# Mutating a minibinder against a Microvirga DUF695 protein

The target is a DUF695 domain-containing protein from Microvirga, and the sequence here may be one domain of it. Its binding site is a surface of β-strands and neighboring loops, where aromatic side chains lie among charged ones.

Target sequence: MNWLSRIIGKQPASGGNYILPQQALFIRLDSHSLPAAIYEEYTLSGLESQLEVALGALGEIDGHARGAEDTIIYLYGRDAEAMYRAVERILKTHPLAQDASVTIRKGPPGTARYEIYTLN

Starting minibinder, 73 residues: MILKVKLSDGKTVEVDLDKFRLREILPIFDEDGNLEYVNLRFVSNDPGSDDVVVVRFNFEDGKVTATPLEGDQ

Backbone model:
């Protein structure tokens, strides 16, 4: 038995008011191999502030997760492609987003196909 | 119900599923298309809380190891 299917299968639906997952945009940042000056001069919270302004009403930043070598920013909204278009220019120009990649989820978590875009 | 995840250092992280719900399952693939890792993102059921727990399952050479990640709490 796959451990992911046990976790997903045990997640109960809220009563008759289950909120279906919105679409998602995941931004994967290189958080360890860029020149040290970039990490000294630019902050994740600064990047997130710019993303939030660009997103506007299209979505929201749920937060991030920091790994040893990368950081994932989690964005949610009704239209992941619209969110990507709104933030694309920031991601292509911001120093922290060098070598970043983007993943779009249009279907439910765990069972949908995810679309991956490299920003170089 | 408590979800227990054994980490690579032998310790266990516990996620109380009465207090947290699984919001995201994010698979990340390497350049060859092989599964590199999966992040499980759990968010608090308390609408006044921004608490988040993320556990990353790494896949390498047929082995799976788990690591906790620092989230935006």
């Amino acid at each position: 038995m796959n451990w992911l299917s046990r976790i997903i299968g045990k997640q109960p639906a809220s009563g008759g008011n289950y909120i279906l997952p919105q679409q998602a945009l995941f931004i994967r940042l290189d958080s360890h191999s860029l020149p040290a000056a970039i990490y000294e001069e630019y902050t994740l919270s600064g990047l997130e502030s710019q993303l939030e302004v660009a997103l506007g009403a299209l979505g929201e930043i749920d937060g991030h997760a920091r790994g040893a070598e990368d950081t994932i920013i989690y964005l949610y909204g009704r239209d992941a492609e619209a969110m990507y278009r709104a933030v694309e220019r920031i991601l292509k120009t911001h120093p922290l987003a060098q070598d970043a990649s983007v993943t779009i989820r249009k279907g439910p978590p765990g069972t949908a196909r995810y679309e991956i875009y490299t920003l170089n | 119900m408590i979800l227990k995840v054994k980490l690579s250092d032998g310790k266990t992280v516990e996620v109380d599923l009465d207090k947290f719900r699984l919001r995201e399952i994010l698979p990340i693939f390497d350049e060859d298309g092989n599964l590199e890792y999966v992040n499980l993102r759990f968010v608090s059921n308390d609408p006044g809380s921004d608490d988040v727990v993320v556990v990353r399952f790494n896949f390498e050479d047929g082995k799976v190891t788990a690591t906790p990640l620092e989230g935006d709490q």

All structures and effects on binding described here are computed, and none has been measured. Target residues are always labeled as such, while unlabeled residues belong to the binder.

In the starting design, which is the initial lead, binder strand 3 lays E24, L26 and P27 across an aromatic patch formed by target F26, Y74, Y76 and Y114. Strands 4 and 5 supply salt bridges and hydrogen bonds, and strand 7 pairs with the backbone of target H64 and R66.

## R56H

The mutation R56H, on strand 5, is computed to be unfavorable. Arginine forms a salt bridge with target D70, whereas histidine finds no lasting partner. Nearby Y37 also loses its hydrogen bond and packing with target R28. Histidine, shorter and mostly uncharged, probably cannot stand in for arginine opposite the aspartate.

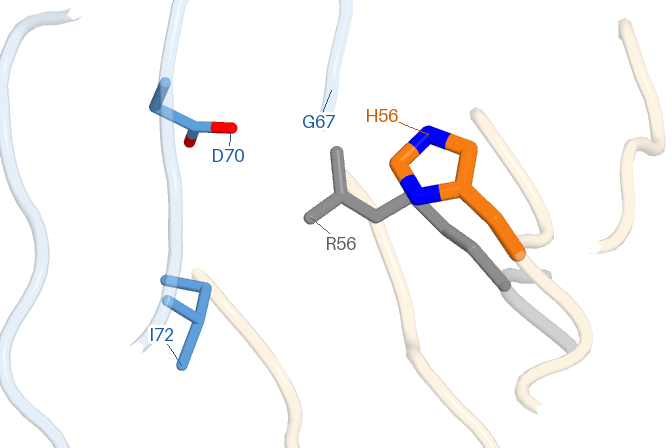
R56H is shown with the old side chain in gray, the new one in orange, and target G67, D70 and I72 in blue. Dashes in these pictures mark polar contacts in a single prediction; the discussion ignores those that don't recur across predictions.

## D72E

Lengthening an acidic side chain on strand 7 with D72E leaves predicted binding about the same. Glutamate keeps the backbone pairing and packing with target H64 and adds a hydrogen bond to that residue. The addition brings no evident benefit, and the starting design remains the current lead.

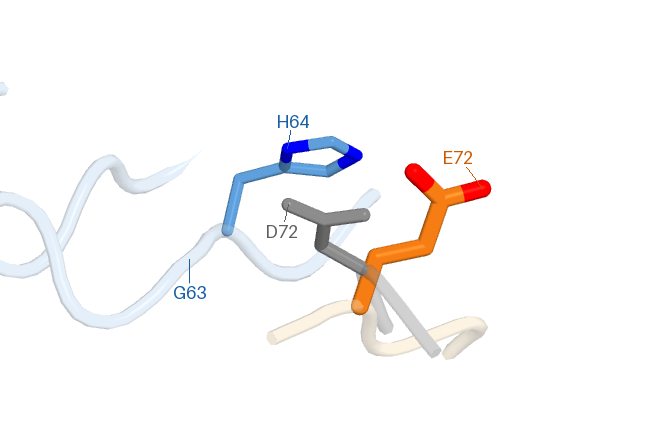
D72E is shown beside target G63 and H64.

## I28V + F29W + L69F

The design carrying I28V + F29W + L69F is a poorer predicted binder. On strand 3, valine gives up most of isoleucine's packing against target R28, and position 29 merely trades a glancing contact with target I116 for one with target Y114. In a loop, F69 extends leucine's packing to target G67.

Target R28 also loses its salt bridge with E36 and now lies near the like charge of binder R56. This disturbance may explain the result, although no mutation can be blamed individually.

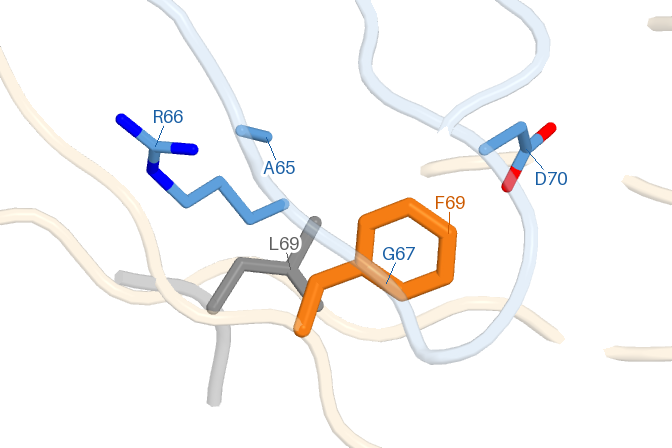
L69F is shown with target A65, R66, G67 and D70.

## R41E

Reversing a charge on strand 4 with R41E is predicted to impair binding. Arginine forms a salt bridge with target D62, hydrogen-bonds to its backbone and rests against target Y74. Glutamate gives up these interactions and places a negative charge beside the aspartate, while N39 loses its hydrogen bond to target Y74. Lost contacts and repulsion probably both contribute.

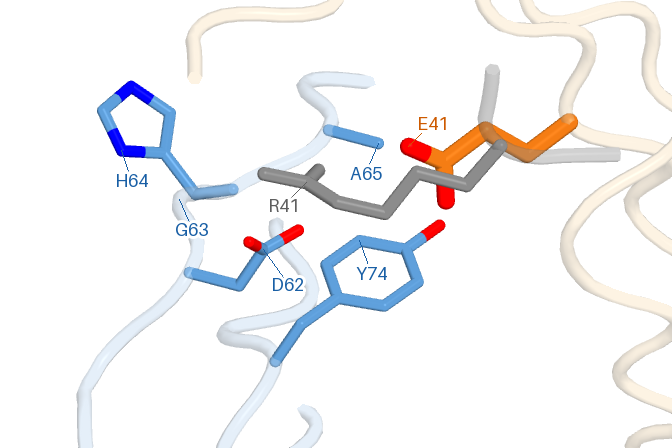
R41E is shown among target D62, H64, A65 and Y74.

## G71A

The mutation G71A, on strand 7, is computed to be favorable. Glycine only grazes target H64 and A65, whereas alanine packs against target A65. The added methyl group plausibly fills a small space between the paired strands, and alanine also restricts a backbone that glycine leaves flexible. Elsewhere, R23 gains a hydrogen bond to target Q22. This design becomes the current lead.

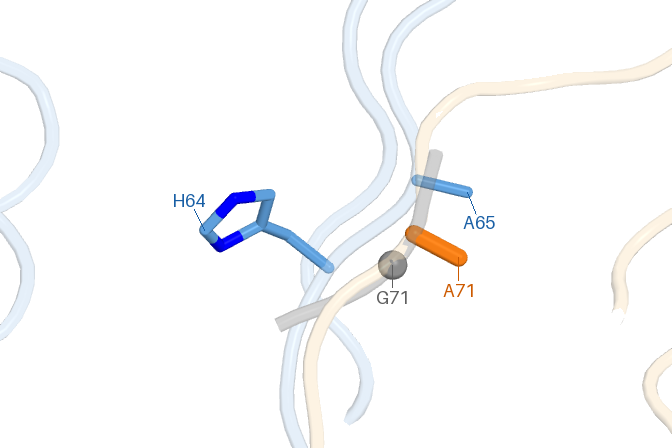
G71A is shown next to target H64 and A65.

## R21N + R41W + Q73Y

Combining R21N + R41W + Q73Y gives a much poorer predicted binder. Position 21 loses a faint contact with target Q11, and the terminal Y73 lies against target D62, as glutamine does. Tryptophan at 41 packs against target H64 and Y74 but lacks arginine's salt bridge and hydrogen bond to target D62. That loss echoes R41E and is a likely cause, though this design does not isolate it.

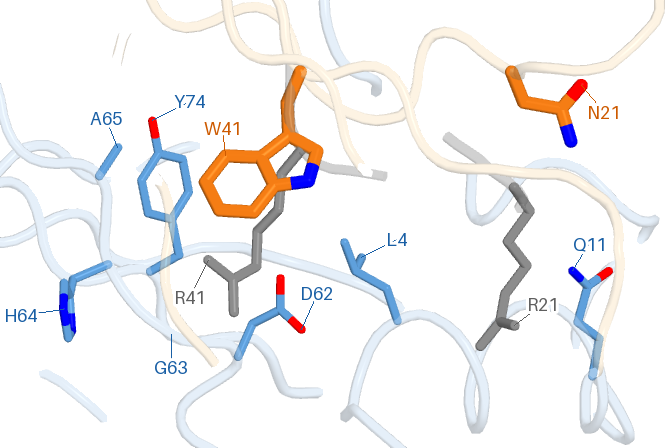
R41W and R21N are shown with target residues including Q11, D62, H64 and Y74.

## R21Y

On strand 3, R21Y is computed to be roughly neutral. Tyrosine lies against target Q11 and P12, where arginine only brushes target Q11, and R23 loses its hydrogen bond to target Q22. Extra packing at this edge of the interface appears to be worth little, and the mutation is not kept.

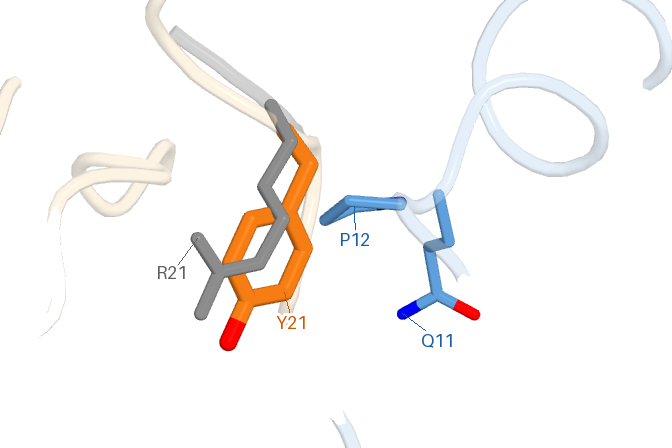
R21Y is shown alongside target Q11 and P12.

## E36K

The strand 4 charge reversal E36K has little effect on predicted binding. A salt bridge with target R28 gives way to neighboring positive charges, and Y37 stops packing against that arginine, while L40 gains contact with target L4. The contacts do not readily explain this tolerance. The current lead retains E36.

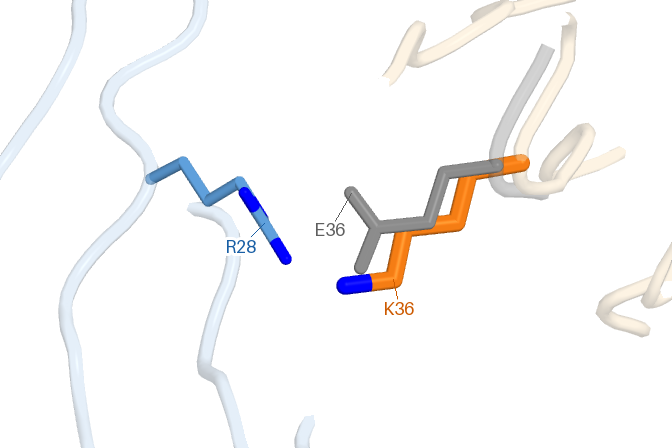
E36K is shown with target R28.

## I25V

Trimming a strand 3 side chain with I25V yields a comparable predicted binder. Valine loses isoleucine's contact with target L4 but preserves the packing against target I8 and G110 and the backbone hydrogen bond to target Y114. Both residues are β-branched and suit a strand, which may make them interchangeable here. I25 stays.

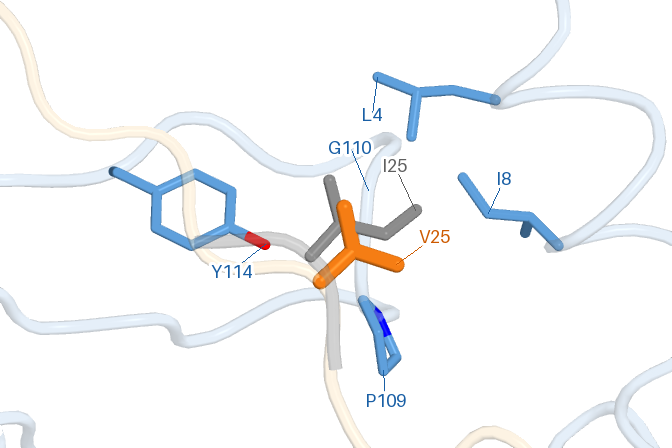
I25V is shown with target L4, I8, P109, G110 and Y114.

## I28W + N39I + L69W

Together, I28W + N39I + L69W are predicted to impair binding severely. In the current lead, I28 packs against target R28, N39 hydrogen-bonds from strand 4 to target Y74, and L69 covers target A65 and R66. The mutant cannot be placed reliably on the target, so its contacts are unknown. Crowding by the tryptophans and loss of the polar amide are both possible causes.

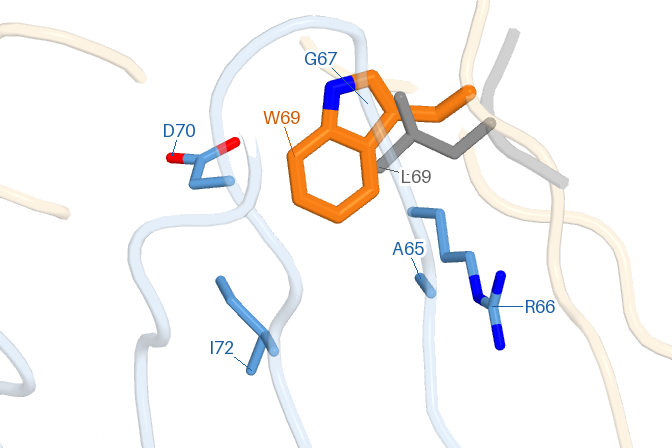
L69W is shown near target A65, R66, G67, D70 and I72.

## L22E

Introducing an acid on strand 3 with L22E makes no appreciable difference to predicted binding. Leucine has only marginal contact with target I8 and Q11. Glutamate sits near the like charge of target D62, and R23 loses its salt bridge to that residue. This suggests that the bridge from R23 is expendable. The current lead is unchanged.

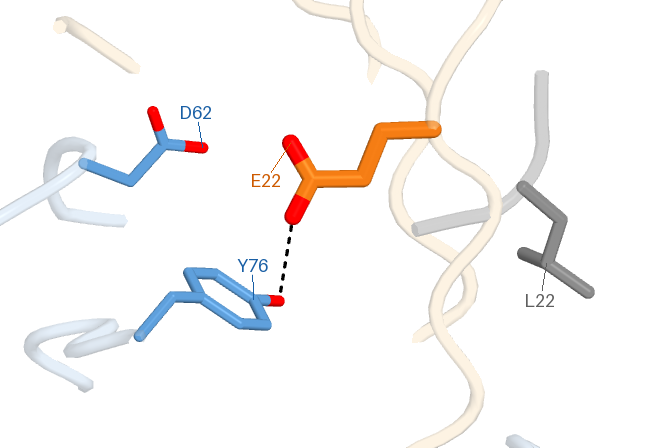
L22E is shown with target D62 and Y76, with the old binder superimposed on the new pose.

## V43L + P47D + D72E

The design with V43L + P47D + D72E is a better predicted binder. On strand 4, the longer L43 just reaches target D62. Loop position 47 has no persistent target contact before or after, and E72 retains aspartate's backbone pairing and packing with target H64. Elsewhere, L26 gains packing against target T103, while R23 loses its bonds to target Q22 and D62.

These changes offer no clear explanation, and D72E alone is neutral in the starting design. All three mutations join G71A in the current lead.

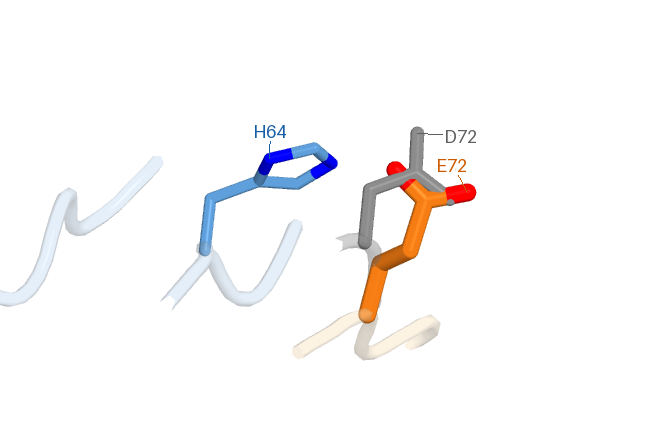
D72E is shown beside target H64.

## E24K

The charge reversal E24K, on strand 3, is computed to be strongly unfavorable. Glutamate lies among target F26, Y74 and Y76, hydrogen-bonding to the last and forming a salt bridge with target R105. No dependable binding pose emerges for the mutant. Lysine cannot accept that hydrogen bond and would face a positive charge, so the mutation probably removes an anchor of the interface.

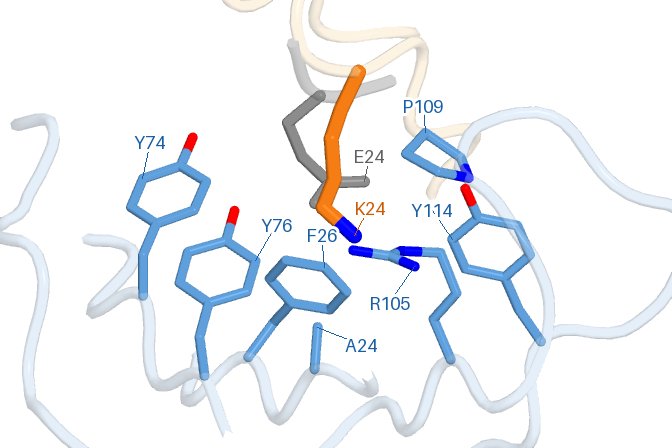
E24K is superimposed on the earlier design's pose, with target residues including F26, Y74, Y76 and R105.

## E24Y + D47P + R56G

The combination E24Y + D47P + R56G produces a far poorer predicted binder. Its placement on the target is uncertain. D47P restores the original loop residue, while the other mutations remove the charged partners of target R105 and D70. The result agrees with those for E24K and R56H, but the share due to each mutation is unknown.

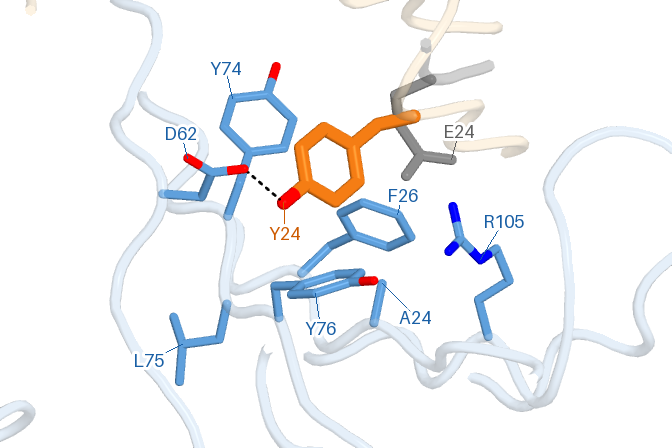
E24Y is shown among target F26, D62, Y74, Y76 and R105.

## E36Q

Removing a charge with E36Q leaves predicted binding essentially unchanged. The salt bridge with target R28 dwindles to a slight contact. Taken with E36K, this implies that the bridge contributes little, perhaps because water solvates the separated charges about as well. The mutation is not carried forward.

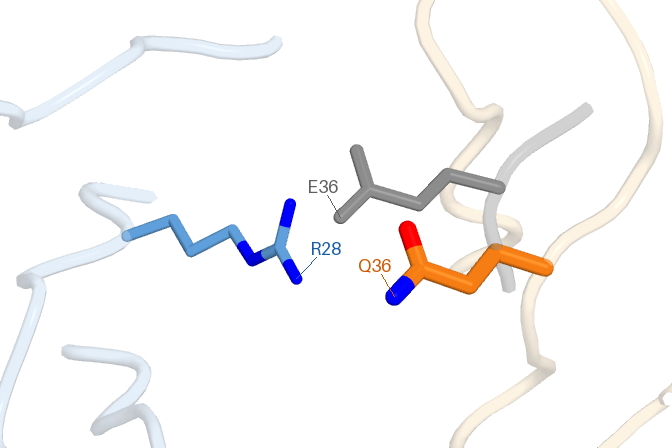
E36Q is shown next to target R28.

## P68E

On strand 6, P68E is predicted to improve binding. Neither proline nor glutamate makes sustained contact with the target, so the effect is presumably indirect. Neighboring L69 extends its packing to target G67, while L26 loses contact with target T103. Releasing proline's backbone constraint may let the adjoining loop settle more closely. This design becomes the current lead.

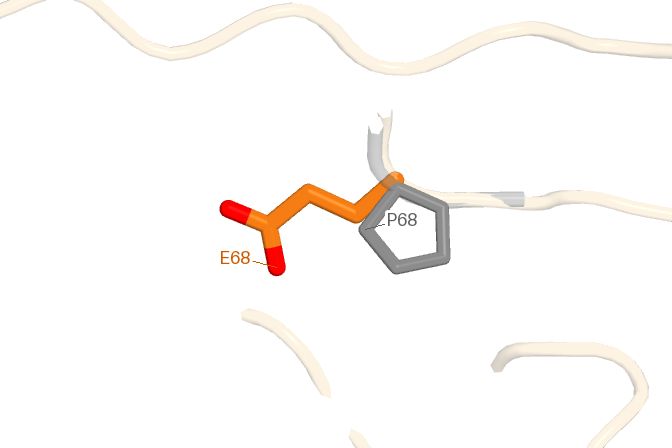
P68E is shown with the old binder superimposed on the new pose and no target residue near enough to draw.

## R23Y

The strand 3 mutation R23Y is computed to be about neutral. Arginine by now only skims target P109, whereas tyrosine hydrogen-bonds to target Q22 and packs against target Y76. As with R21Y, added contacts bring no clear predicted gain, and the current lead keeps its arginine.

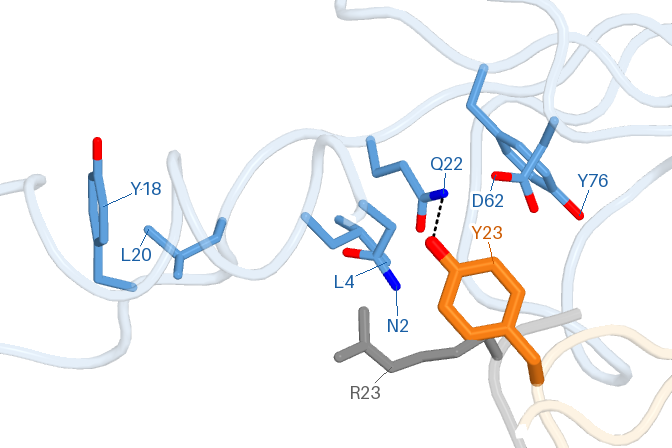
R23Y is shown with target residues including Q22, D62 and Y76.

## V43L + P47D + P68E + G71A + D72E

The best design overall carries V43L + P47D + P68E + G71A + D72E. It is a far better predicted binder than the starting design, and its interface is modeled with confidence.

Final sequence: MILKVKLSDGKTVEVDLDKFRLREILPIFDEDGNLEYVNLRFLSNDDGSDDVVVVRFNFEDGKVTATELEAEQ

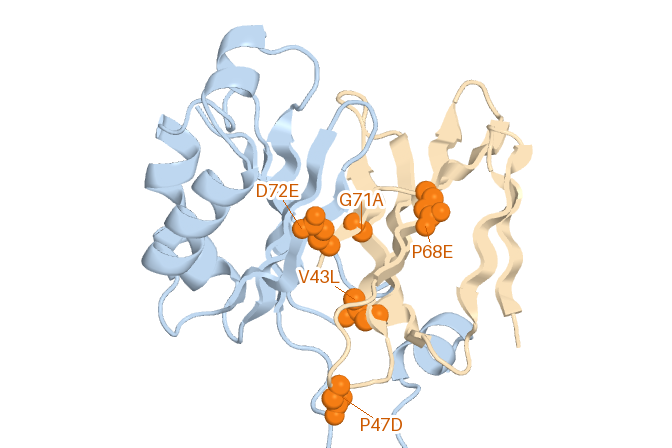
The final complex is shown with the target in pale blue, the binder in pale orange, and side chains that differ from the start as orange spheres.

The predictions favor a binder that covers the target's aromatic patch and matches particular charges around it. They call for glutamate at 24 opposite target R105 and Y76, arginine at 41 opposite target D62, and arginine at 56 opposite target D70. Nonpolar residues at 25 through 28 provide packing, and Y37 and N39 provide hydrogen bonds, although of these only position 25 is varied alone.

Near the binder's C-terminus, the favored designs keep the backbone pairing with target H64 and R66, place alanine at 71 against target A65, and have glutamate instead of proline at 68. Positions 21, 22, 23, 25, 36 and 72 tolerate the single mutations tried. The predictions argue against reversing or removing the charges at 24, 41 and 56, and against combinations that bring bulky aromatics to 69 while altering the packing at 28.